# Nanobody side chains against a RelE family toxin

The target was a type II toxin-antitoxin system RelE family toxin from Cyanophyceae.

Target sequence: MTYTLQIPKTVQKQLQKISEPFHGQIIENLQQLKNDPRFGNAIKLKGSEGYRLRVGNYRILYDINDTEETITLRRIAHRREVYRSP

Starting nanobody sequence: QVQLVESGGSLVQPGGSLRLSCAASGRTSSLVNMGWFRQAPGKEREFVAAINLLEDTTNYADSAKGRFTLSRDNTKNTVYLQMNSLKPDDTAVYYCAASAGFYSGSGVKDYDYWGQGTQVTVSS

Predicted complex (target, then binder):
Amino acid sequence: MTYTLQIPKTVQKQLQKISEPFHGQIIENLQQLKNDPRFGNAIKLKGSEGYRLRVGNYRILYDINDTEETITLRRIAHRREVYRSP
Amino acid sequence: QVQLVESGGSLVQPGGSLRLSCAASGRTSSLVNMGWFRQAPGKEREFVAAINLLEDTTNYADSAKGRFTLSRDNTKNTVYLQMNSLKPDDTAVYYCAASAGFYSGSGVKDYDYWGQGTQVTVSS
């Protein structure tokens, strides 16, 4: 089962600012999300909508729509900045 | 680093078909886009088609729409360009290109890695 990944422009910009090797590690984890949107260390957020996946010091916030089999990224940021508005 | 190797270029008659392959190797985990450009003698390198490897979306130049199909093998970091109804105007060196950036434009500057090229000749 493979989910469709949707990456808004704002998240694309966030990812572009991240240097290697973390950029590549994040891309690898995003490919894994397509195969299993709840893999490994992904957690459902308490008190807010969506899921969080940890990749080193970075956090990926995203939503899952199981009916449409889609994953929509909300934010990619360093752990210290993950909940701040753009 | 990323290395791209094209194959499948050949001499074909007008109306014929040809399938090009591009295999990516090295540190490919960060790649976001892969695609094809071509360059005819005396002309600038021009966009043909590309696929976004994360969102699985494709983009085609107007000259390729309806005749060329871009696909990928998820298990091999390989993209394919199926070319049908070939015309003499399709004669060119075809280059595979790849990028880690998310901007999936049609410009040469949008791509970080390039293959050596494979010659396609459509002889009338």

All structures and binding effects described here were computed, and none was tested by experiment.

## CDR2 and the target's N-terminal region

Round 1 mutated the nanobody's leucine 54 to tyrosine (residues are numbered sequentially along each chain). This CDR2 leucine lay against the target's Leu5, Ile7, Ile27, Leu30 and Gln31, and its backbone hydrogen-bonded to Lys34. Predicted binding was sharply reduced, and the starting design remained the baseline. The variant had no reliable binding pose. A largely hydrophobic site that suited leucine may have had trouble accommodating a longer ring with a polar tip.

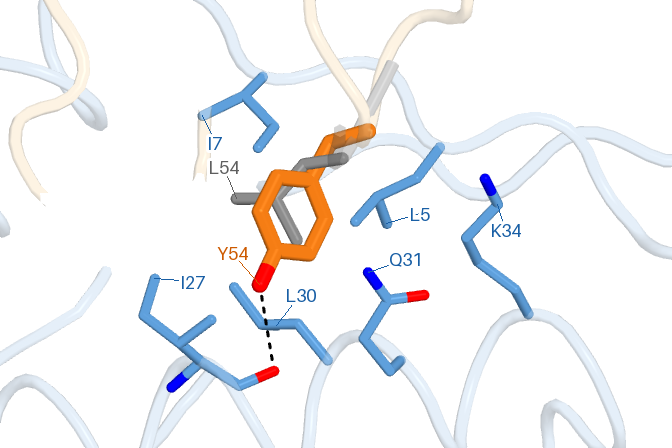
Leucine 54 to tyrosine, with the old side chain in gray, the new one in orange and the target's Leu5, Ile7, Ile27, Leu30, Gln31 and Lys34 in blue. Here and below, any dashes link polar atoms that lie close in one sampled model; only those that persist from model to model count as bonds in the text.

Round 2 changed glutamate 55 to glycine. The glutamate had rested on the target's Ile7 and hydrogen-bonded to its backbone. Computed binding went far down, and the mutation was dropped. No convincing complex emerged, plausibly because glycine both removed that anchor and made the loop more flexible.

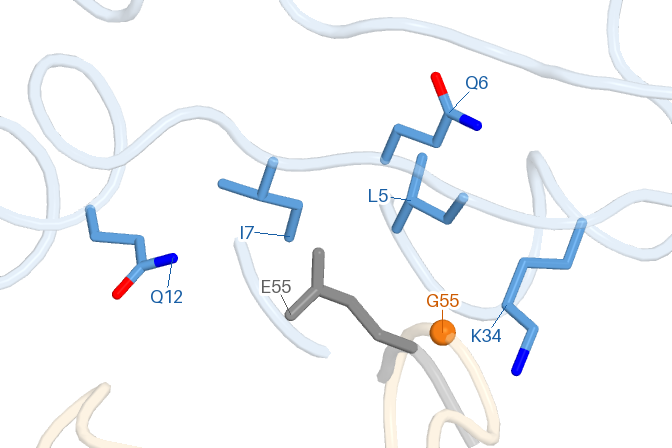
Glutamate 55 to glycine, near the target's Leu5, Gln6, Ile7, Gln12 and Lys34.

## CDR3 and the surface around the target's Glu20

Round 3 mutated glycine 101, a CDR3 residue with no consistent target contact, to tyrosine. The variant outperformed the baseline in silico and replaced it. Tyr101 packed against the target's Glu20 and His23, hydrogen-bonded to Glu20, and reached Gln16 through a backbone hydrogen bond. Nearby, the binder's Phe102 left the target's Ile7, Gln12 and Leu15, while the binder's Tyr103 picked up Leu15. The gain probably came from covering unused surface with a ring that could also donate a hydrogen bond.

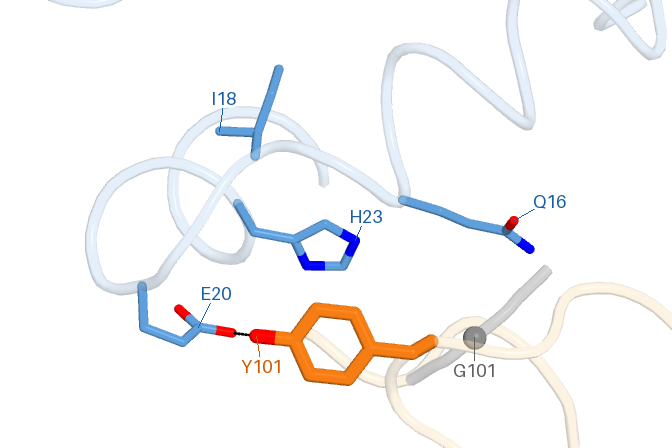
Glycine 101 to tyrosine, beside the target's Gln16, Ile18, Glu20 and His23.

## The hydrophobic patch and the target's Lys34

Round 4 combined serine 29 to threonine, leucine 31 to valine and leucine 54 to serine. In CDR1, Ser29 had touched and hydrogen-bonded to the target's Glu28, and Leu31 had only grazed the target's Ile27; Leu54 had filled the hydrophobic patch. The combination scored far below the baseline in silico and was discarded. Its pose was uncertain. Placing a small polar serine in the patch was a likely cause, though the mutations were not separated.

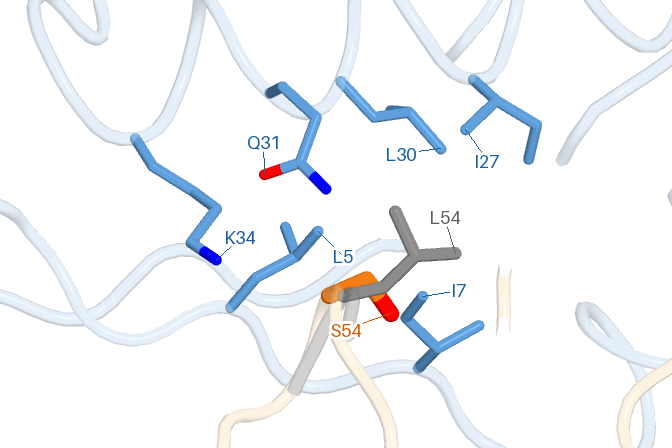
Leucine 54 to serine, overlaid on the earlier design's pose among the target's Leu5, Ile7, Ile27, Leu30, Gln31 and Lys34.

Round 5 turned aspartate 56, the CDR2 salt-bridge partner of the target's Lys34, into arginine. This was expected to reduce affinity greatly, so the aspartate stayed. The variant could not be placed reliably on the target. Reversing the charge presumably exchanged attraction to the lysine for repulsion.

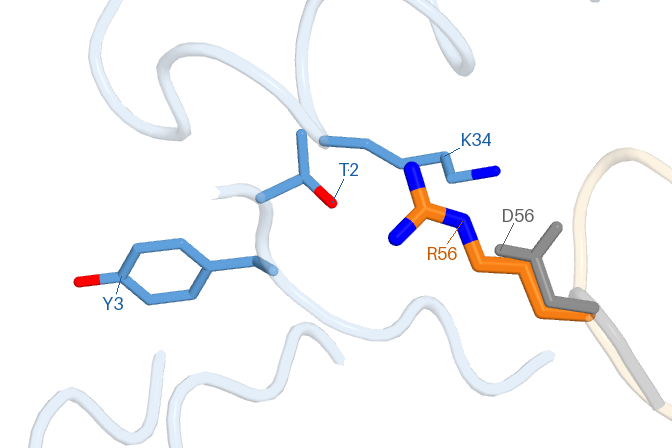
Aspartate 56 to arginine, overlaid on the earlier design's pose near the target's Thr2, Tyr3 and Lys34.

Round 6 introduced leucine 54 to asparagine, aspartate 56 to serine and tyrosine 103 to leucine. Leu54 and Asp56 had held the patch and the salt bridge, while Tyr103 had packed against the target's Gln12, Leu15 and Gln16 and hydrogen-bonded to His23. Computed binding fell steeply, and none was kept. No dependable pose was found. Losing both hydrophobic packing and charge pairing in CDR2 could account for this, although the share of each mutation was unknown.

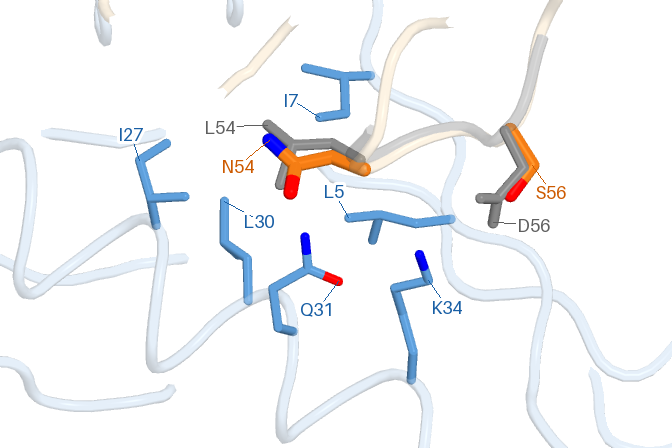
Leucine 54 to asparagine and aspartate 56 to serine, overlaid on the earlier design's pose by the target's Leu5, Ile7, Ile27, Leu30, Gln31 and Lys34.

Round 7 changed leucine 54, tyrosine 101 and tyrosine 103 each to phenylalanine. The leucine had occupied the patch, and the tyrosines had hydrogen-bonded to the target's Glu20 and His23, respectively. The variant underperformed by a wide margin in silico and was set aside. Phe54 retained the leucine's contacts and added packing on the target's Lys34, but both CDR3 rings lost their hydrogen bonds, and the binder's Glu55 no longer packed on the target's Ile7. The missing hydroxyls, the bulkier residue 54 or both may have been responsible.

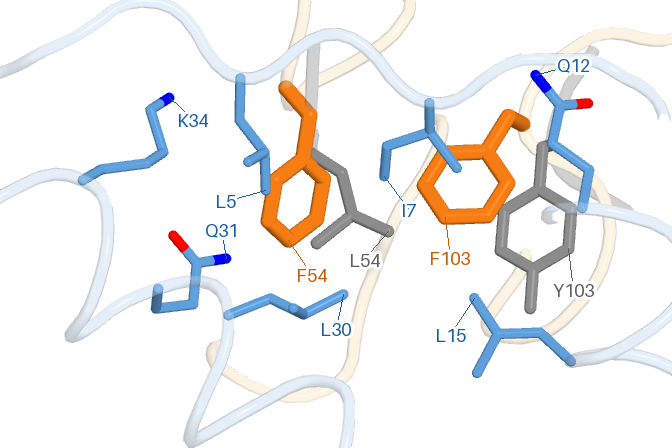
Leucine 54 and tyrosine 103 to phenylalanine, with the target's Leu5, Ile7, Gln12, Leu15, Leu30, Gln31 and Lys34.

Round 8 mutated valine 32 to glutamine in CDR1, where the valine had leaned on the target's Ile27. Predicted binding was much reduced, leaving the baseline in place. The model gave no trustworthy complex. A longer, polar side chain was probably a poor substitute in this compact hydrophobic contact.

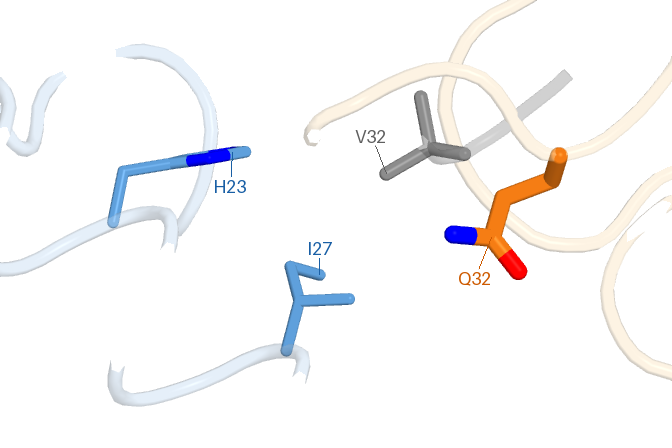
Valine 32 to glutamine, near the target's His23 and Ile27.

Round 9 made three mutations: serine 29 to tyrosine, leucine 54 to tryptophan and tyrosine 101 to threonine. The old residues had engaged the target's Glu28, the hydrophobic patch and the Glu20–His23 surface, respectively. Together they were expected to reduce affinity severely and were not retained. The binding pose was again unresolved. Tryptophan may have crowded the patch while threonine gave up the ring's packing, but neither effect was isolated.

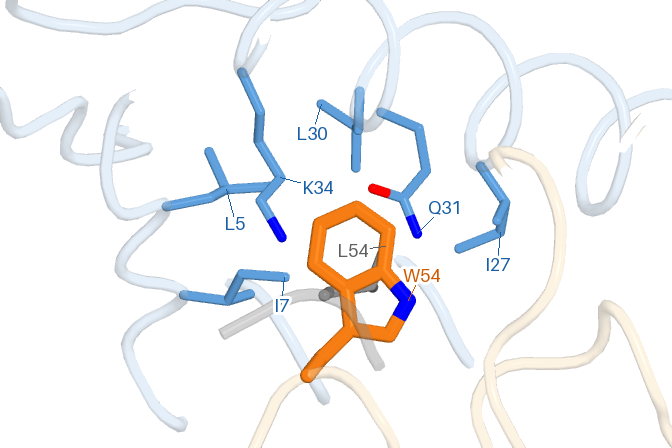
Leucine 54 to tryptophan, among the target's Leu5, Ile7, Ile27, Leu30, Gln31 and Lys34.

## The target's Glu20, Glu28 and Gln31

Round 10 changed alanine 100 to arginine. This CDR3 alanine had only brushed the target's His23. Computed binding went up, and the variant became the baseline. Arg100 formed a salt bridge with the target's Glu20, suggesting that a long, positive side chain suited this acidic spot. Other contacts shifted too: the binder's Phe102 regained the target's Ile7 and Gln12, and the binder's Ser30 moved from the target's Gly24 to Glu28.

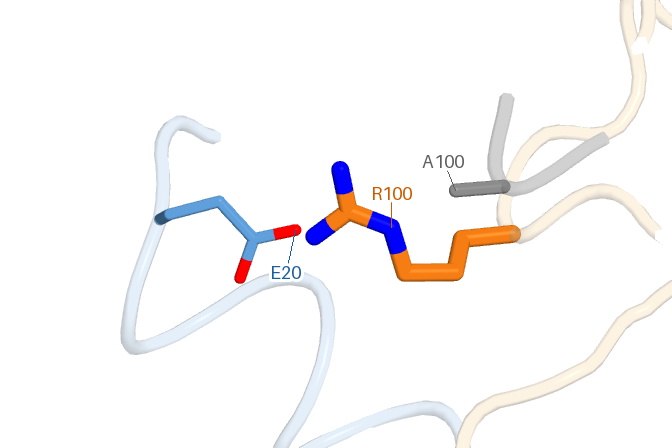
Alanine 100 to arginine, with the target's Glu20.

Round 11 combined serine 29 to arginine, leucine 53 to threonine and tyrosine 103 to threonine. Ser29 had hydrogen-bonded to the target's Glu28, the backbone of Leu53 had bonded to the target's Lys34, and Tyr103 by now made only glancing contact with the target's Gln16. Predicted binding was essentially unchanged, so the baseline stood. Arg29 lay against Glu28 and bonded to its backbone, Thr53 kept the Lys34 bond and added one to the target's Gln31, and Thr103 had no lasting contact. These positions seemed tolerant, unless gains and losses had cancelled.

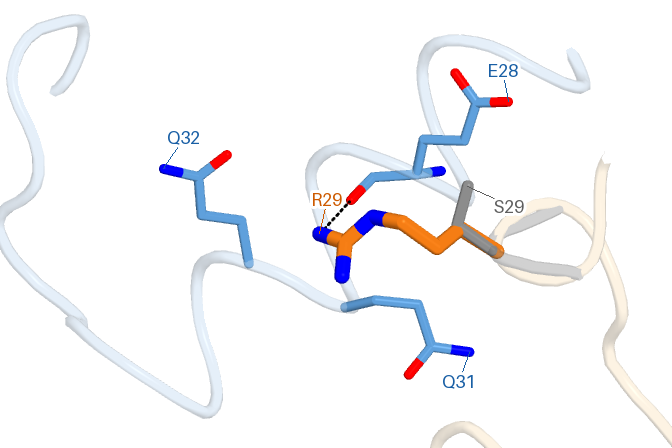
Serine 29 to arginine, beside the target's Glu28, Gln31 and Gln32.

Round 12 mutated leucine 53 to glutamate. The leucine's contact had been its backbone hydrogen bond to the target's Lys34. The variant scored far below the baseline in silico and was abandoned. Glu53 preserved that bond but formed no salt bridge. The binder's framework Lys76 came close to the like-charged Lys34, and the binder's Phe102 lost a backbone hydrogen bond to the target's Gln16. These shifts did not clearly explain so large a drop.

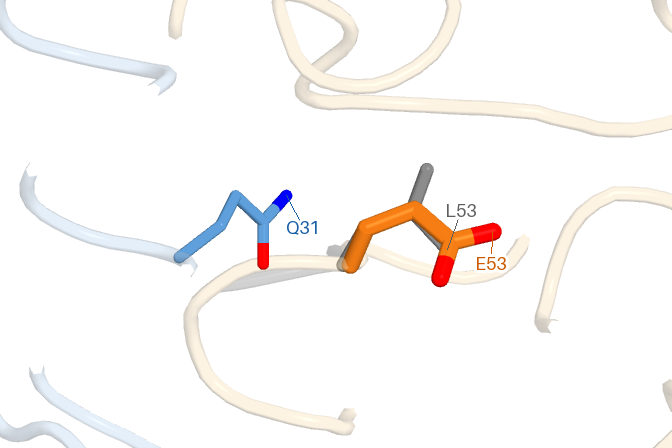
Leucine 53 to glutamate, near the target's Gln31.

Round 13 tested serine 29 to threonine alone, at the hydrogen bond to the target's Glu28. Computed binding held about level, and serine stayed. Thr29 maintained the bond and added packing on Glu28, so the extra methyl group apparently fitted without helping. This also made it a less likely cause of the loss in round 4.

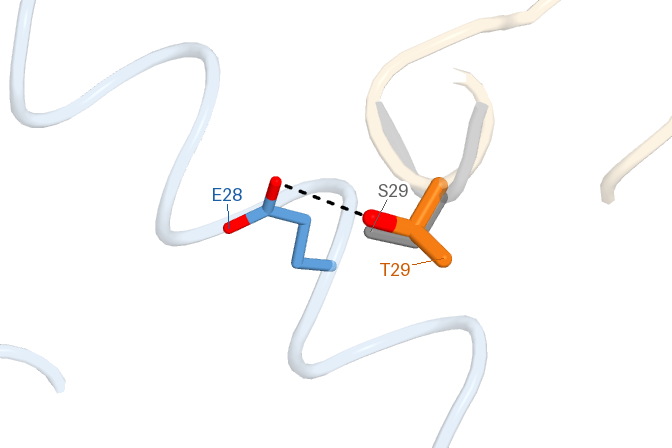
Serine 29 to threonine, with the target's Glu28.

Round 14 changed the CDR1 residue serine 30, which had rested against the target's Glu28, to glycine. The mutation was expected to reduce affinity and was not adopted. Gly30 merely skimmed the target's Gly24 and Ile27, and the binder's Tyr101 lost its hydrogen bond to the target's Glu20. A side chain at position 30 may have helped seat the loops on the helix.

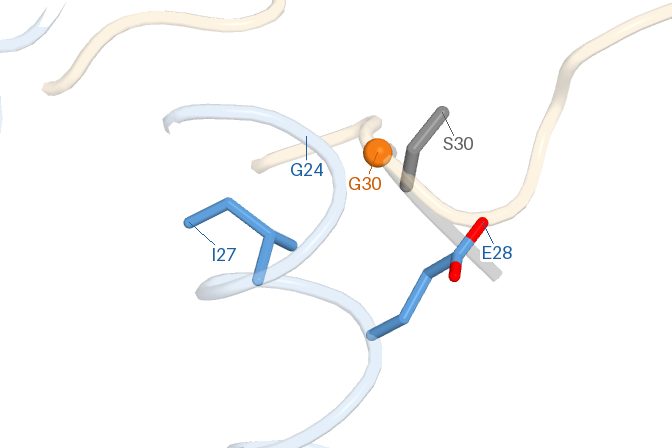
Serine 30 to glycine, facing the target's Gly24, Ile27 and Glu28.

Round 15 tried serine 29 to arginine by itself, again replacing the hydroxyl bonded to the target's Glu28. Predicted binding was about the same, and the baseline was retained. Arg29 packed on Glu28 without a salt bridge, while the binder's Ser30 lost its contact there. Placing an opposite charge nearby was evidently not enough to produce an ion pair.

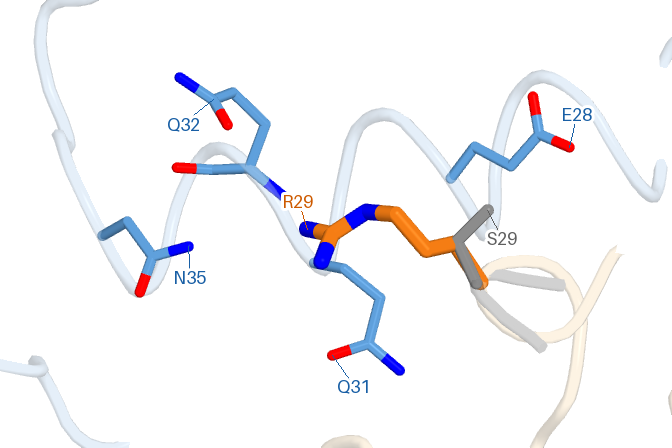
Serine 29 to arginine, near the target's Glu28, Gln31, Gln32 and Asn35.

## Packing across the three loops

Round 16 brought together serine 30 to isoleucine, serine 99 to arginine and tyrosine 103 to glycine. Ser30 had touched the target's Glu28, Ser99 had no regular partner, and Tyr103 had grazed the target's Gln16. Predicted binding was improved, and all three entered the baseline.

Ile30 covered the target's Gly24 as well as Glu28, whereas Arg99 and Gly103 made little or no contact. The binder's Leu54 gained a backbone-to-backbone hydrogen bond with the target's Leu5 but left Ile27. The binder also lost the Arg100 salt bridge and the Leu53 backbone bond. Isoleucine filling the space over a helix glycine was a plausible benefit, but no mutation could be credited alone.

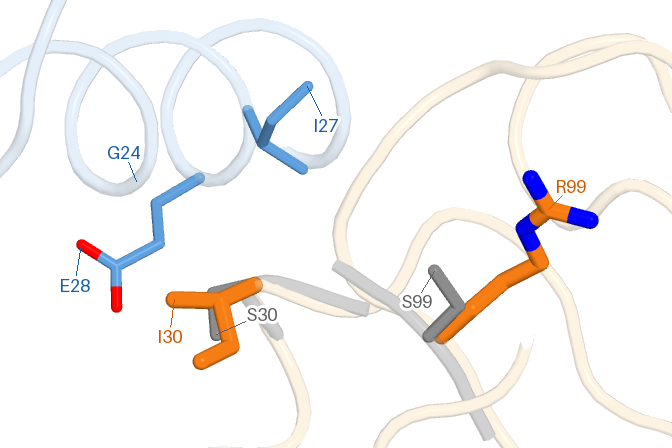
Serine 30 to isoleucine and serine 99 to arginine, with the target's Gly24, Ile27 and Glu28.

Round 17 combined valine 32 to isoleucine, leucine 54 to phenylalanine and aspartate 56 to asparagine. The old residues had met the target's Ile27, the hydrophobic patch and Lys34, respectively. The variant underperformed in silico and was not carried forward. Ile32 still touched Ile27, and Phe54 extended its packing to Ile27 and Lys34, but Asn56 only brushed the target's Thr4. As in round 7, the binder's Glu55 stopped packing on the target's Ile7. The lost salt bridge, perhaps with crowding by the ring, probably outweighed the added contacts.

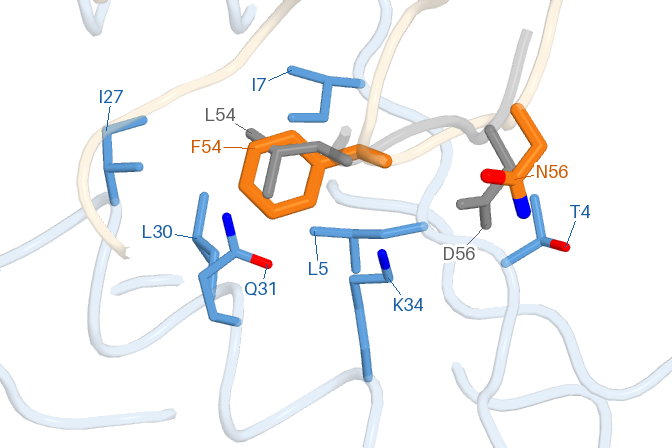
Leucine 54 to phenylalanine and aspartate 56 to asparagine, among the target's Thr4, Leu5, Ile7, Ile27, Leu30, Gln31 and Lys34.

Round 18 mutated leucine 31 to isoleucine, at a position whose backbone now hydrogen-bonded to the target's Gln31. The two versions performed similarly in silico, and leucine remained. Ile31 made the same bond, as might be expected for a contact that did not involve the side chain.

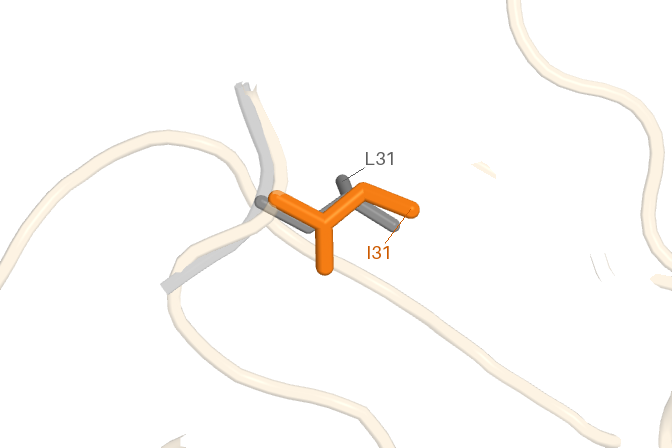
Leucine 31 to isoleucine, with no target residue close enough to be drawn.

Round 19 introduced leucine 31 to proline, tyrosine 101 to serine and phenylalanine 102 to leucine. Leu31 had supplied that backbone bond, and Tyr101 had engaged the target's Glu20 and His23. Phe102 had packed on the target's Ile7, Gln12 and Leu15, with a backbone bond to Gln16. Computed binding dropped heavily, and the baseline was kept.

Pro31 lost steady contact, Ser101 touched only Gln16, and Leu102 held only Ile7 and Gln12. The binder's Arg27 and Ser29 also released the target's Glu28. Proline, which lacks a backbone NH, may have disturbed CDR1 while the smaller CDR3 side chains covered less surface.

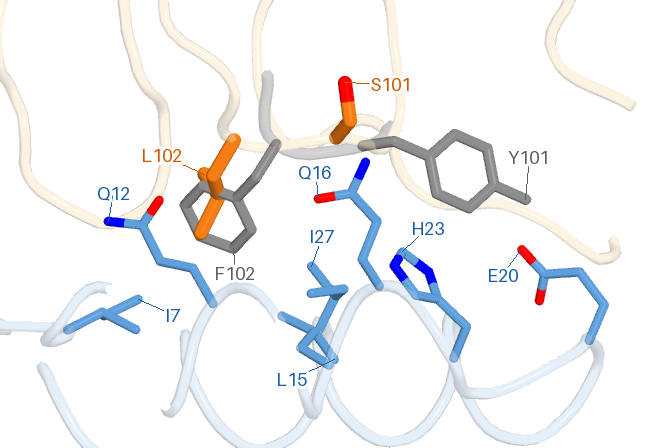
Phenylalanine 102 to leucine and tyrosine 101 to serine, with the target's Ile7, Gln12, Leu15, Gln16, Glu20, His23 and Ile27.

## What the predictions favored for this target

The best design came from round 16 and differed from the start by Ile30, Arg99, Arg100, Tyr101 and Gly103. Its predicted binding was far better than the starting nanobody's, and its interface was modeled with confidence.

Final sequence: QVQLVESGGSLVQPGGSLRLSCAASGRTSILVNMGWFRQAPGKEREFVAAINLLEDTTNYADSAKGRFTLSRDNTKNTVYLQMNSLKPDDTAVYYCAARRYFGSGSGVKDYDYWGQGTQVTVSS

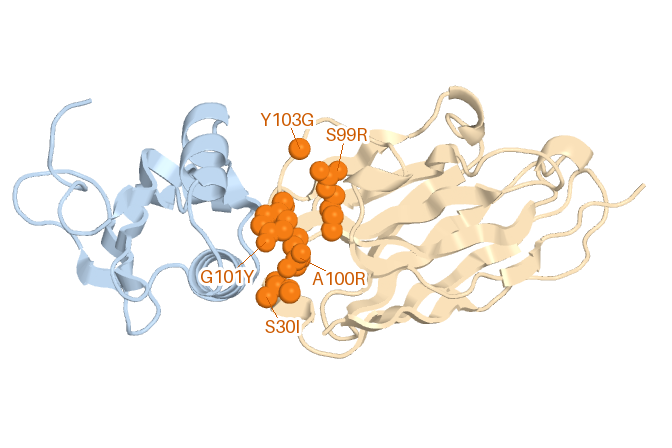
The final complex, with the target in pale blue, the binder in pale orange and the side chains that differ from the start as orange spheres.

In CDR2, the predictions favored a medium-sized aliphatic residue, Leu54, against the target's Leu5, Ile7, Leu30 and Gln31. Beside it they favored Glu55, bonded to the target's Ile7 backbone, and a negative charge, Asp56, paired with the target's Lys34.

In CDR3, they favored Tyr101 on the target's Glu20 and His23, with Phe102 covering Ile7, Gln12 and Leu15. Arg100 improved computed binding when introduced, although its salt bridge did not persist. In CDR1, the best design placed hydrophobic Ile30 over the target's Gly24 and Val32 on Ile27, while the binder's Arg27 and Ser29 met the target's Glu28 with a salt bridge and a hydrogen bond. Binder positions 29 and 103 appeared the most accommodating.

The predictions argued against glycine at binder positions 30 or 55, glutamine at 32, glutamate at 53 and a positive charge at 56. Every variant that replaced Leu54, Asp56 or Tyr101 had lower computed binding, though most carried other mutations too. Aromatic or polar residues at 54, neutral ones at 56 and loss of the tyrosine at 101 were therefore the other changes to avoid.